# Editing a minibinder against a Pseudomonadota acyltransferase

The binder covers a broad surface of an acyltransferase family protein from Pseudomonadota, spanning a hydrophobic N-terminal stretch, several strands and a long loop of mixed polarity. The binder has 63 residues, arranged as an extended leading loop and three helices.

Target: MSLIDISADFFDASALTFESPPARQPVSNASDSGLRAGLRMSWRISRLAVHLADGCARVALIYPLVSARTQRKIKAQWSRRLLRVLGVELQAGGPLPRPGQLLVSNHISWVDVFVINAISPLGFVCKDEIRSWPVLGWLVARNETVFIRRTSRNSAAEVRNTLVSALSCGRSVMVFPEGTTTDGRSVLPFRAAMFQAAIDAGRAVKPVRLSYLDMHGELSEAALYIGDTTFWQSVCRLARAPRTVARVELLPSLPTHGHTRQHLARTTHATVSGLEAPATDHAPAEPAN

Starting binder: MDPFDYFDFDEDDIDWDDEDYLKELDRFLRDARSNGSEELIRTRSFRYYFRIYRKMYRRYKRR

The two are predicted to dock like this:
């Protein structure tokens, strides 16, 4: 039965109740006491502080002395160690991205950035306001970040031009075209605007599917970074969890030649969501450009 | 605050006649209601996509 054929069944969000949904209770049959979880969290946060200081030291003292290629290797190593400190096990599969590709994925957490950098270090699109943060802004600026000003009248065009330049120079950049984090249960439709940069640069799009699992193989609640969750709350939730598995599925590249930005957004969304492409003779993934 | 979010309210690149996009959006909004994720529903992005959904649905009905 087609959703279009049952238009009376279309979602009407005006009928949404904002009553609190039933509290989702953590389901755990492990012997993870509150004391054990608290000690684990304190230990991991202590290690995190040391690891952040190490990162600052590497950017301040080593980055000026080495090539960009070596800086990327340092970033990847640092990212892998960050995941270990937070109790995040990385499980990745699929073909690695090539230079100059636009990577696109669903977005669940700030951890997504480090998960990807642990596998294939690359640039990310980031809000310009972070640039002014005392330490974080300095770190982000030295790690191939593309900055956007969301309040600028020309912000989308500026971001696209910057992305085209980076991709044309052989730098891979990841975007999160949902536009926000979600809970990972379903994937918000992809905004098409950033896909134009890959078209303009003549570069392929690389879809990536991210998911976080708990120690029981179920979707992790500890990894979520949505809504009003603060960064600190997210760090604490991750640090308390006994184990989190970050699954990264690197999916086949999609050529941009002959495709509209809307087609690329729709096709990559279907691939990242794990949905079958619409019933046609066309295959969902195409060879690299 | 997520430094990697990007959201452009003023330059919407939406094909308002795209029935498949409307179907995707309807599916997402239904899933969000069914899952009861209070945090997700309160986001500016969710409310933005709900407005897009209503505009697309009204155009769809007029066809």
């Amino acid at each position: 039965m087609s959703l279009i054929d049952i238009s009376a069944d279309f979602f009407d969000a005006s009928a949404l109740t904002f009553e609190s949904p039933p509290a989702r209770q953590p389901v755990s049959n492990a012997s993870d006491s509150g004391l054990r979880a608290g000690l684990r969290m304190s230990w991991r946060i202590s290690r995190l502080a040391v690891h952040l200081a190490d990162g600052c030291a590497r950017v301040a003292l080593i980055y000026p002395l080495v090539s960009a290629r070596t800086q990327r290797k340092i970033k990847a190593q640092w990212s892998r160690r960050l995941l270990r400190v937070l109790g995040v096990e990385l499980q990745a599969g699929g073909p690695l991205p090539r230079p100059g590709q636009l990577l696109v994925s669903n977005h669940i957490s700030w951890v997504d950035v480090f998960v990807i950098n642990a596998i294939s270090p690359l640039g990310f699109v980031c809000k310009d306001e972070i640039r002014s943060w005392p330490v974080l802004g300095w770190l982000v600026a030295r790690n191939e970040t593309v900055f956007i000003r969301r309040t600028s009248r020309n912000s989308a065009a500026e971001v696209r031009n910057t992305l085209v330049s980076a991709l044309s120079c052989g730098r891979s950049v990841m975007v999160f075209p949902e536009g926000t984090t979600t809970d990972g249960r379903s994937v918000l439709p992809f905004r098409a605007a950033m896909f134009q940069a890959a078209i303009d640069a003549g570069r392929a799009v690389k879809p990536v599917r991210l998911s976080y699992l708990d120690m029981h193989g179920e979707l992790s609640e500890a990894a979520l970074y949505i809504g009003d969750t603060t960064f600190w709350q997210s760090v604490c939730r991750l640090a308390r969890a006994p184990r989190t598995v970050a699954r990264v599925e690197l999916l086949p590249s999609l050529p941009t030649h002959g495709h509209t930005r809307q087609h690329l957004a729709r096709t990559t969304h279907a691939t990242v969501s794990g949905l079958e492409a619409p019933a046609t003779d066309h295959a969902p993934a195409e060879p690299a450009n | 605050m997520d430094p990697f979010d990007y959201f452009d309210f003023d330059e919407d690149d939406i094909d308002w006649d795209d029935e498949d996009y409307l179907k995707e959006l309807d599916r997402f909004l239904r899933d969000a209601r069914s899952n009861g994720s209070e945090e997700l529903i309160r986001t500016r992005s969710f409310r933005y996509y709900f407005r897009i959904y209503r505009k697309m649905y009204r155009r769809y009905k007029r066809r």

All structures and binding changes here are computed predictions, not measurements. Each step edits the parent, the best design so far.

## Step 1: F4→M

Binder F4, in the leading loop, nestles against target V113, F124, C126 and F176. In mutant F4→M, predicted target binding is diminished. No reliable placement emerges. This hydrophobic pocket probably suits a rigid ring better than a flexible chain.

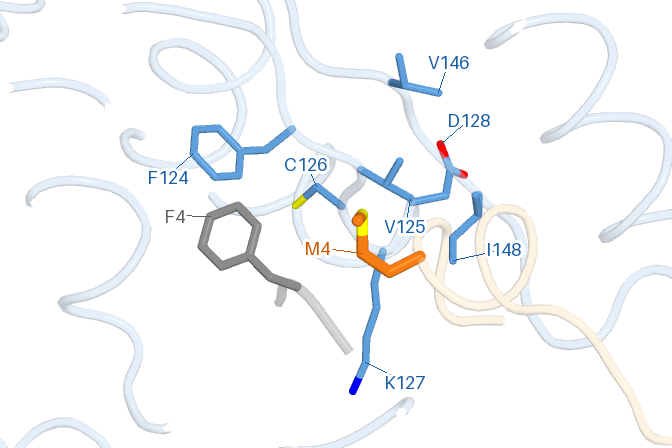
F4→M near target F124, C126 and K127, with the old side chain gray, the new one orange and target residues blue. Here and below, any dashes link polar atoms that lie close in one sampled model; some don't hold up in repeat predictions, and the text doesn't count them.

## Step 2: R44→W

Binder R44, in helix 3, has no lasting target contact. The R44→W variant's predicted affinity decreases. Its position on the target becomes uncertain, which the contacts do not explain.

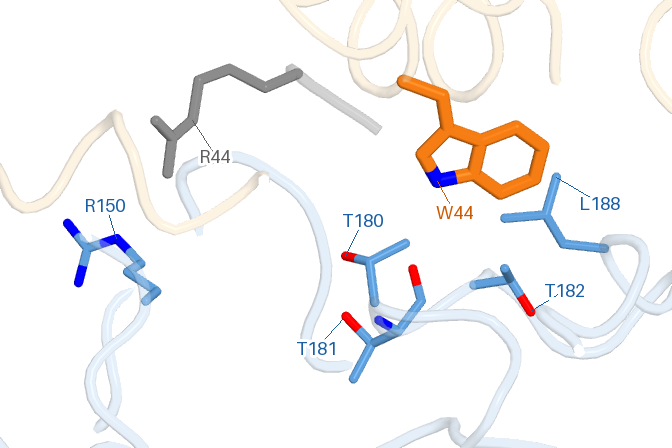
R44→W near target R150, T180 and L188.

## Step 3: Y60→H

Binder Y60, late in helix 3, rests against target I4. Once Y60→H is made, the binder is expected to grip about as tightly as the parent. Histidine keeps no regular contact, and binder Y49 loses its hydrogen bond to the target E178 backbone. Both seem dispensable here, but the parent stays.

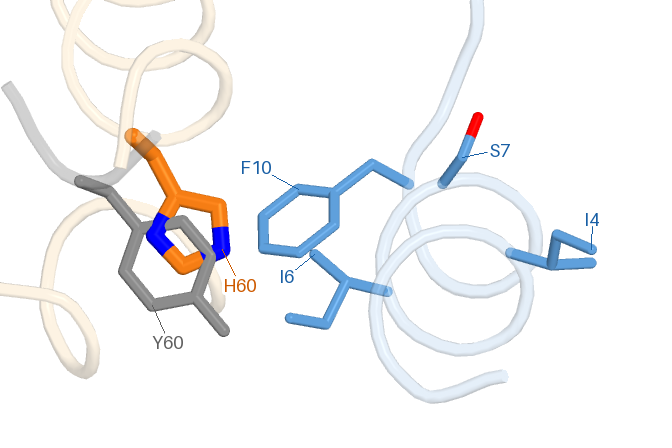
Y60→H near target I4, I6 and F10.

## Step 4: Y6→E

Binder Y6, in the leading loop, leans on target I148. For Y6→E, the prediction is essentially no change from the parent. Glutamate only grazes target K127, G179 and T180, while binder F7 picks up target I148 and M194, perhaps compensating for the missing ring. The edit is not kept.

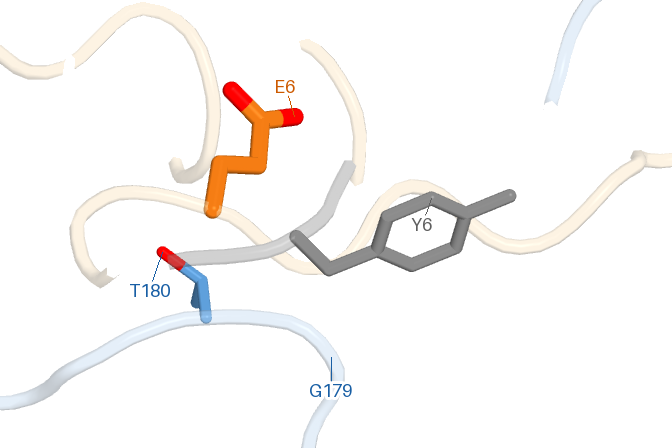
Y6→E near target G179 and T180.

## Step 5: D31→L

Binder D31, in helix 1, brushes target S186. Predicted binding under D31→L is preserved. Leucine is just as marginal, so it probably finds little to bury. The binder shifts, and its D2 trades hydrogen bonds with target H107 and K127 for one with Y225. The parent stays.

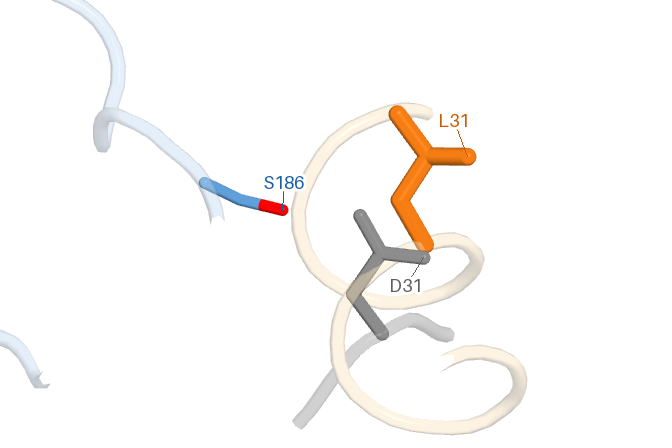
D31→L beside target S186.

## Step 6: F4→L/L29→S/D31→H/E38→H

Binder F4 fills its pocket and L29, in helix 1, touches target F11. Binder D31 skims target S186, and E38, in helix 2, skims S20 and P21. With all four edits, the binder is predicted to bind less readily. No dependable arrangement appears. Losing the F4 ring would fit step 1, but no single edit can be blamed.

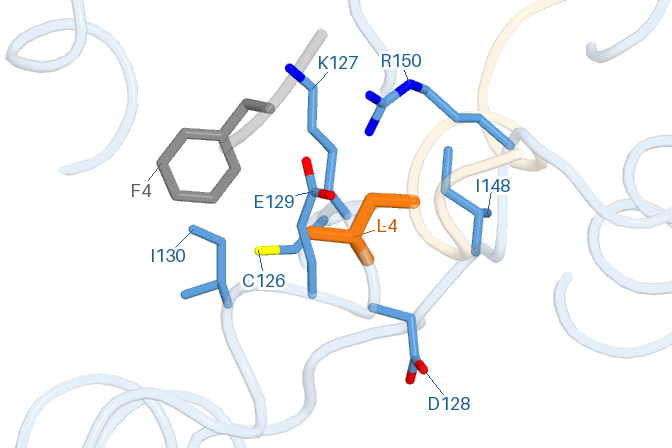
F4→L near target C126, K127 and I148.

## Step 7: R30→D

Binder R30, in helix 1, lies against target D9 and F10 and hydrogen-bonds to the D9 backbone. Mutant R30→D shows diminished binding in the prediction, with no trustworthy placement. Aspartate is short, cannot donate that bond and brings negative charge toward an acidic residue, any of which could matter.

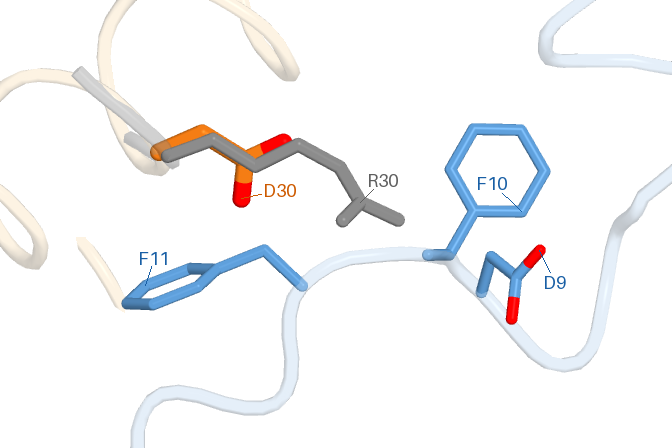
R30→D near target D9, F10 and F11.

## Step 8: D13→E/R33→I/N35→R/Y48→F

Binder loop residue D13 forms a salt bridge with target R261. In helix 1, R33 meets target F11 and N35 grazes R185, while Y48 in helix 3 meets target R191. This variant's computed affinity decreases. The complex is too uncertain to read, and the edits' effects cannot be separated.

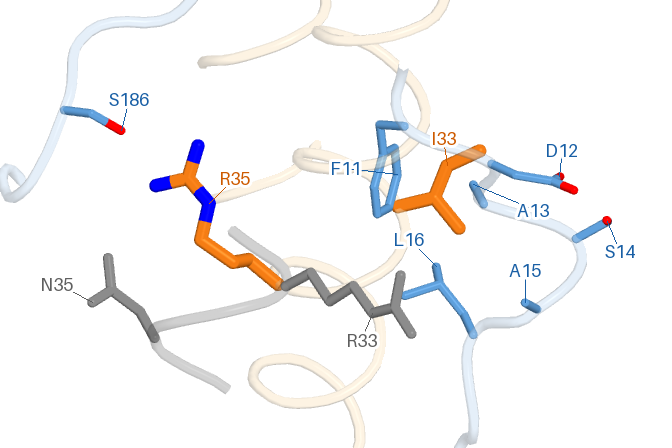
R33→I and N35→R near target F11, A15 and S186.

## Step 9: R44→M

Binder R44 has no persistent partner on the target. Once R44→M is made, the binder is expected to grip more loosely than the parent, and its placement is again unclear. Both replacements tried here remove a positive charge, so arginine may help indirectly, perhaps by stabilizing this acid-rich binder.

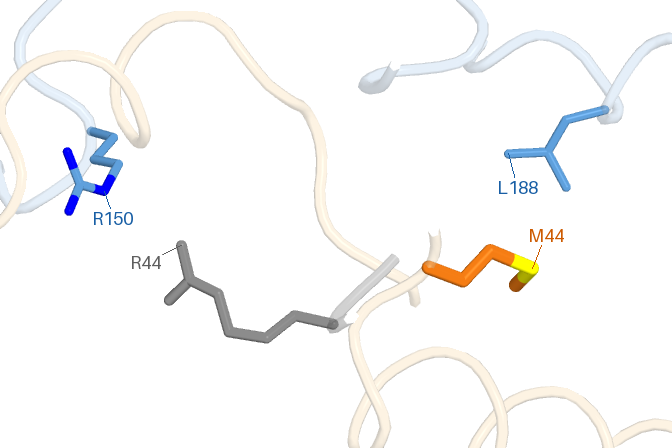
R44→M near target R150 and L188.

## Step 10: F9→Y

Binder F9, in the leading loop, makes no consistent target contact. F9→Y is a predicted improvement on the parent and is carried forward. Tyrosine has no regular partner either. Elsewhere, binder F7 gains target R191 and F46 gains target F18, while binder M1 and D2 lose hydrogen bonds. The hydroxyl may reposition the loop, but the contacts leave the gain unexplained.

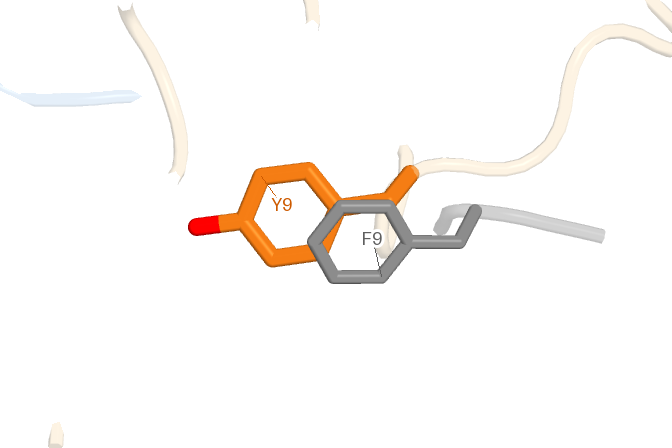
F9→Y, with no target residue close enough to draw.

## Step 11: S37→I

Binder S37, in the loop between helices 1 and 2, hydrogen-bonds through its backbone to target D183. Predicted binding under S37→I is severely impaired. No convincing complex forms. A bulky, branched side chain probably distorts this turn or crowds the target's aspartate.

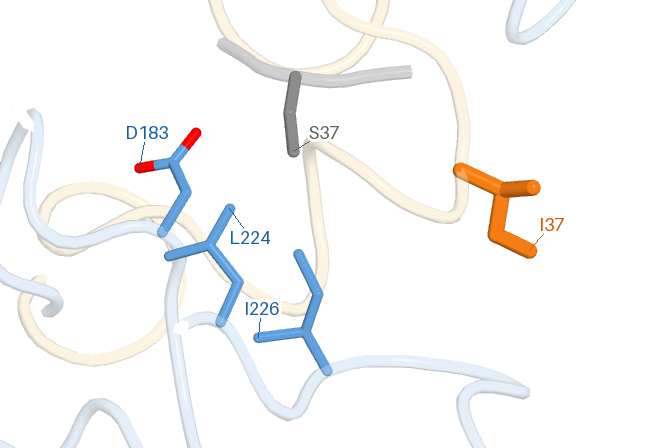
S37→I near target D183, L224 and I226.

## Step 12: Y53→L

Binder Y53, in helix 3, sits against target F10. With Y53→L, the binder is predicted to bind less readily. Leucine loses that contact and the binder shifts, with its F4 leaving target C126 and its Y6 leaving target M194. A new salt bridge from binder D15 to target R261 does not compensate. The ring's reach may help hold the binder in register.

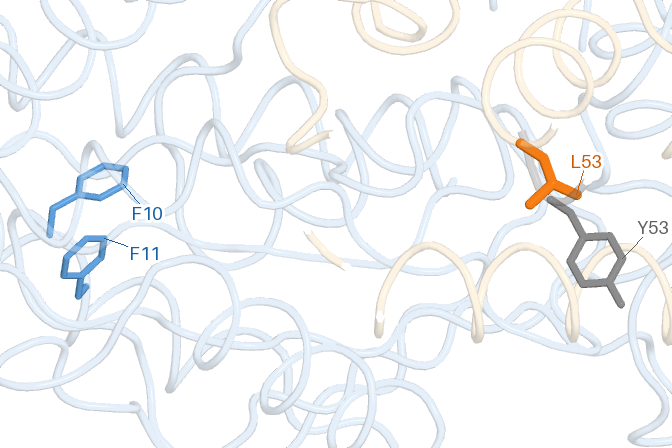
Y53→L near target F10 and F11.

## Step 13: D10→F

Binder D10, in the leading loop, forms a salt bridge with target R150. In mutant D10→F, predicted binding is greatly enhanced, making it the new parent. The ring settles among target A156, V159, R191, A193 and M194, and its backbone hydrogen-bonds to R191. Burying this mostly nonpolar patch is probably worth much more than the salt bridge, whose charges water can also satisfy.

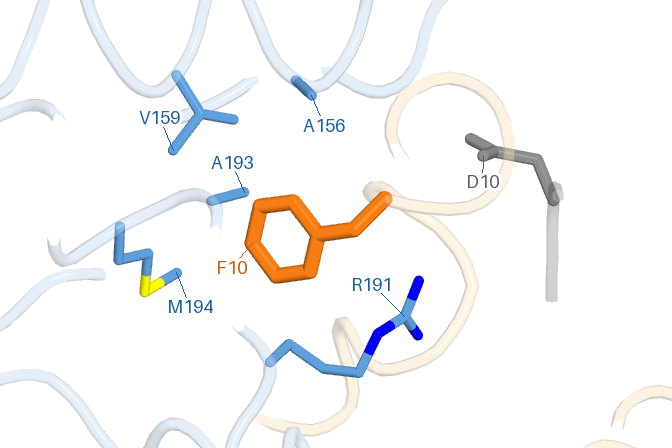
D10→F among target A156, V159, R191, A193 and M194.

## Step 14: F28→H

Binder F28, in helix 1, covers target T182 and S186 through P189. The F28→H variant's predicted affinity decreases. Histidine hydrogen-bonds to target S186 but loses T182 and V187, and binder D31 loses its own bond to S186. This stretch seems to prefer broad nonpolar cover to a smaller, polar ring.

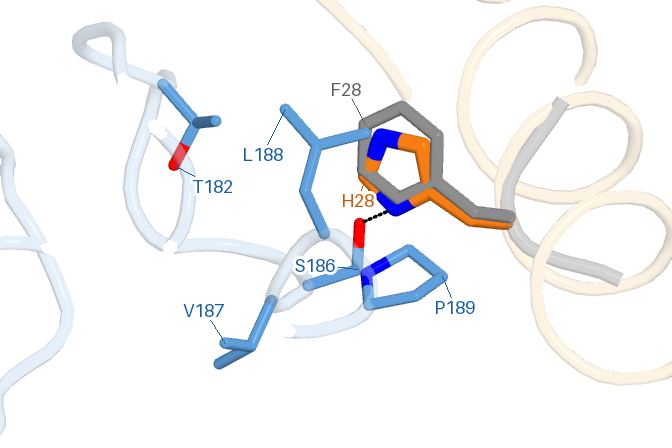
F28→H against target T182, S186, V187, L188 and P189.

## Step 15: N35→R

Binder N35, in helix 1, lightly touches target R185. Once N35→R is made, the expected grip is about as tight as the parent's. Arginine forms a salt bridge with target D183 but lies against the like-charged R185, and binder S37 loses its backbone bond to D183. These effects may cancel, and the parent stays.

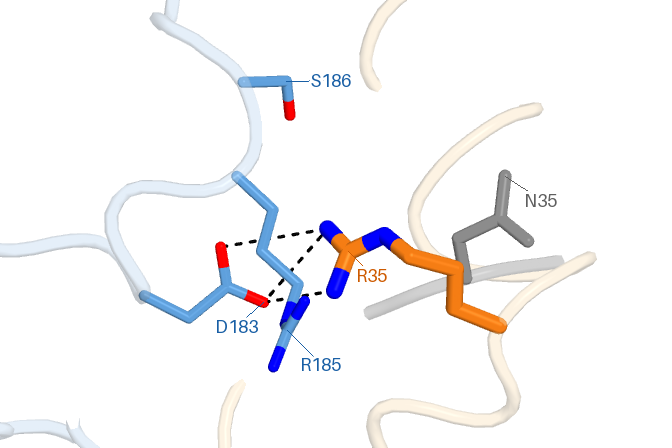
N35→R near target D183, R185 and S186.

## Step 16: D2→N/D26→R/R33→I/N35→R

Binder D2, in the leading loop, hydrogen-bonds to target H107 and touches Y225. In helix 1, D26 has no stable contact, R33 grazes target A15 and N35 grazes R185. Together, the edits give a predicted improvement on the parent and are kept.

Binder N2 retains target Y225 but loses H107, R26 reaches target I4, I33 meets target F11 and A15, and R35 bridges to target D183. Better cover of the target's hydrophobic N-terminal stretch may contribute, but no edit earns individual credit. N35→R alone was neutral, and R33→I/N35→R also appeared in the weaker set of step 8.

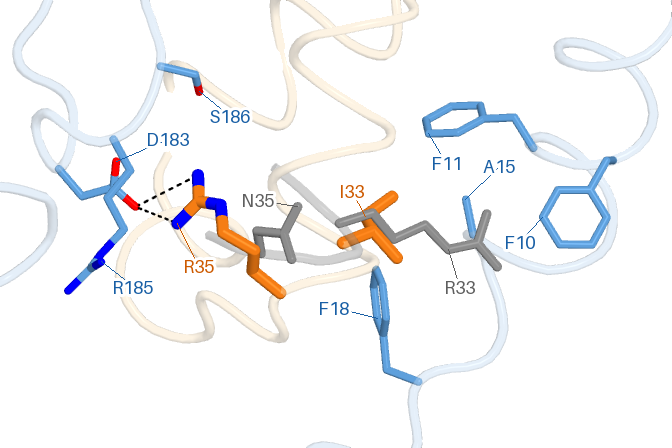
R33→I and N35→R near target F11, A15, D183 and R185.

## The resulting design

The best design overall carries D2→N/F9→Y/D10→F/D26→R/R33→I/N35→R. It is predicted to bind far better than the start, with a confidently modelled interface. Binder Y9 now lies against target K127 and I148 through R150, and hydrogen-bonds to E129.

Final binder: MNPFDYFDYFEDDIDWDDEDYLKELRRFLRDAISRGSEELIRTRSFRYYFRIYRKMYRRYKRR

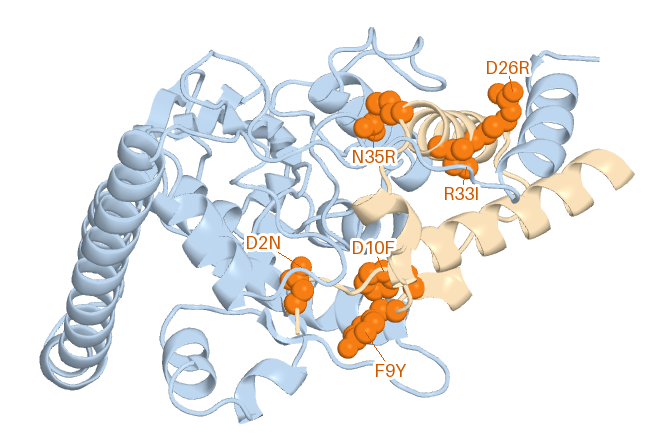
The final complex, with the target pale blue, the binder pale orange and side chains that differ from the start as orange spheres.

## What this target wants

The predictions favor aromatic anchors on the binder's leading loop: F4 in the pocket of target V113, F124, C126 and F176, and F10 on the patch of target A156, V159, A193 and M194. Tyrosine is preferred to phenylalanine at binder position 9.

On the helices, they favor binder F28 across target S186 to L188, and the long side chains of R30 and Y53 toward target F10, although Y53 is not a steady contact in the final model. Small, polar binder S37 suits target D183, and R44 is worth keeping for reasons the contacts do not show. Binder positions 6, 31, 35 and 60 tolerate the single edits tried.

The predictions argue against replacing the anchoring rings with smaller or more flexible side chains, placing an acid at binder position 30, adding branched bulk at 37, or making 44 hydrophobic. In these models, a new hydrogen bond or salt bridge is no guarantee of progress, and the largest gain comes from covering nonpolar target surface.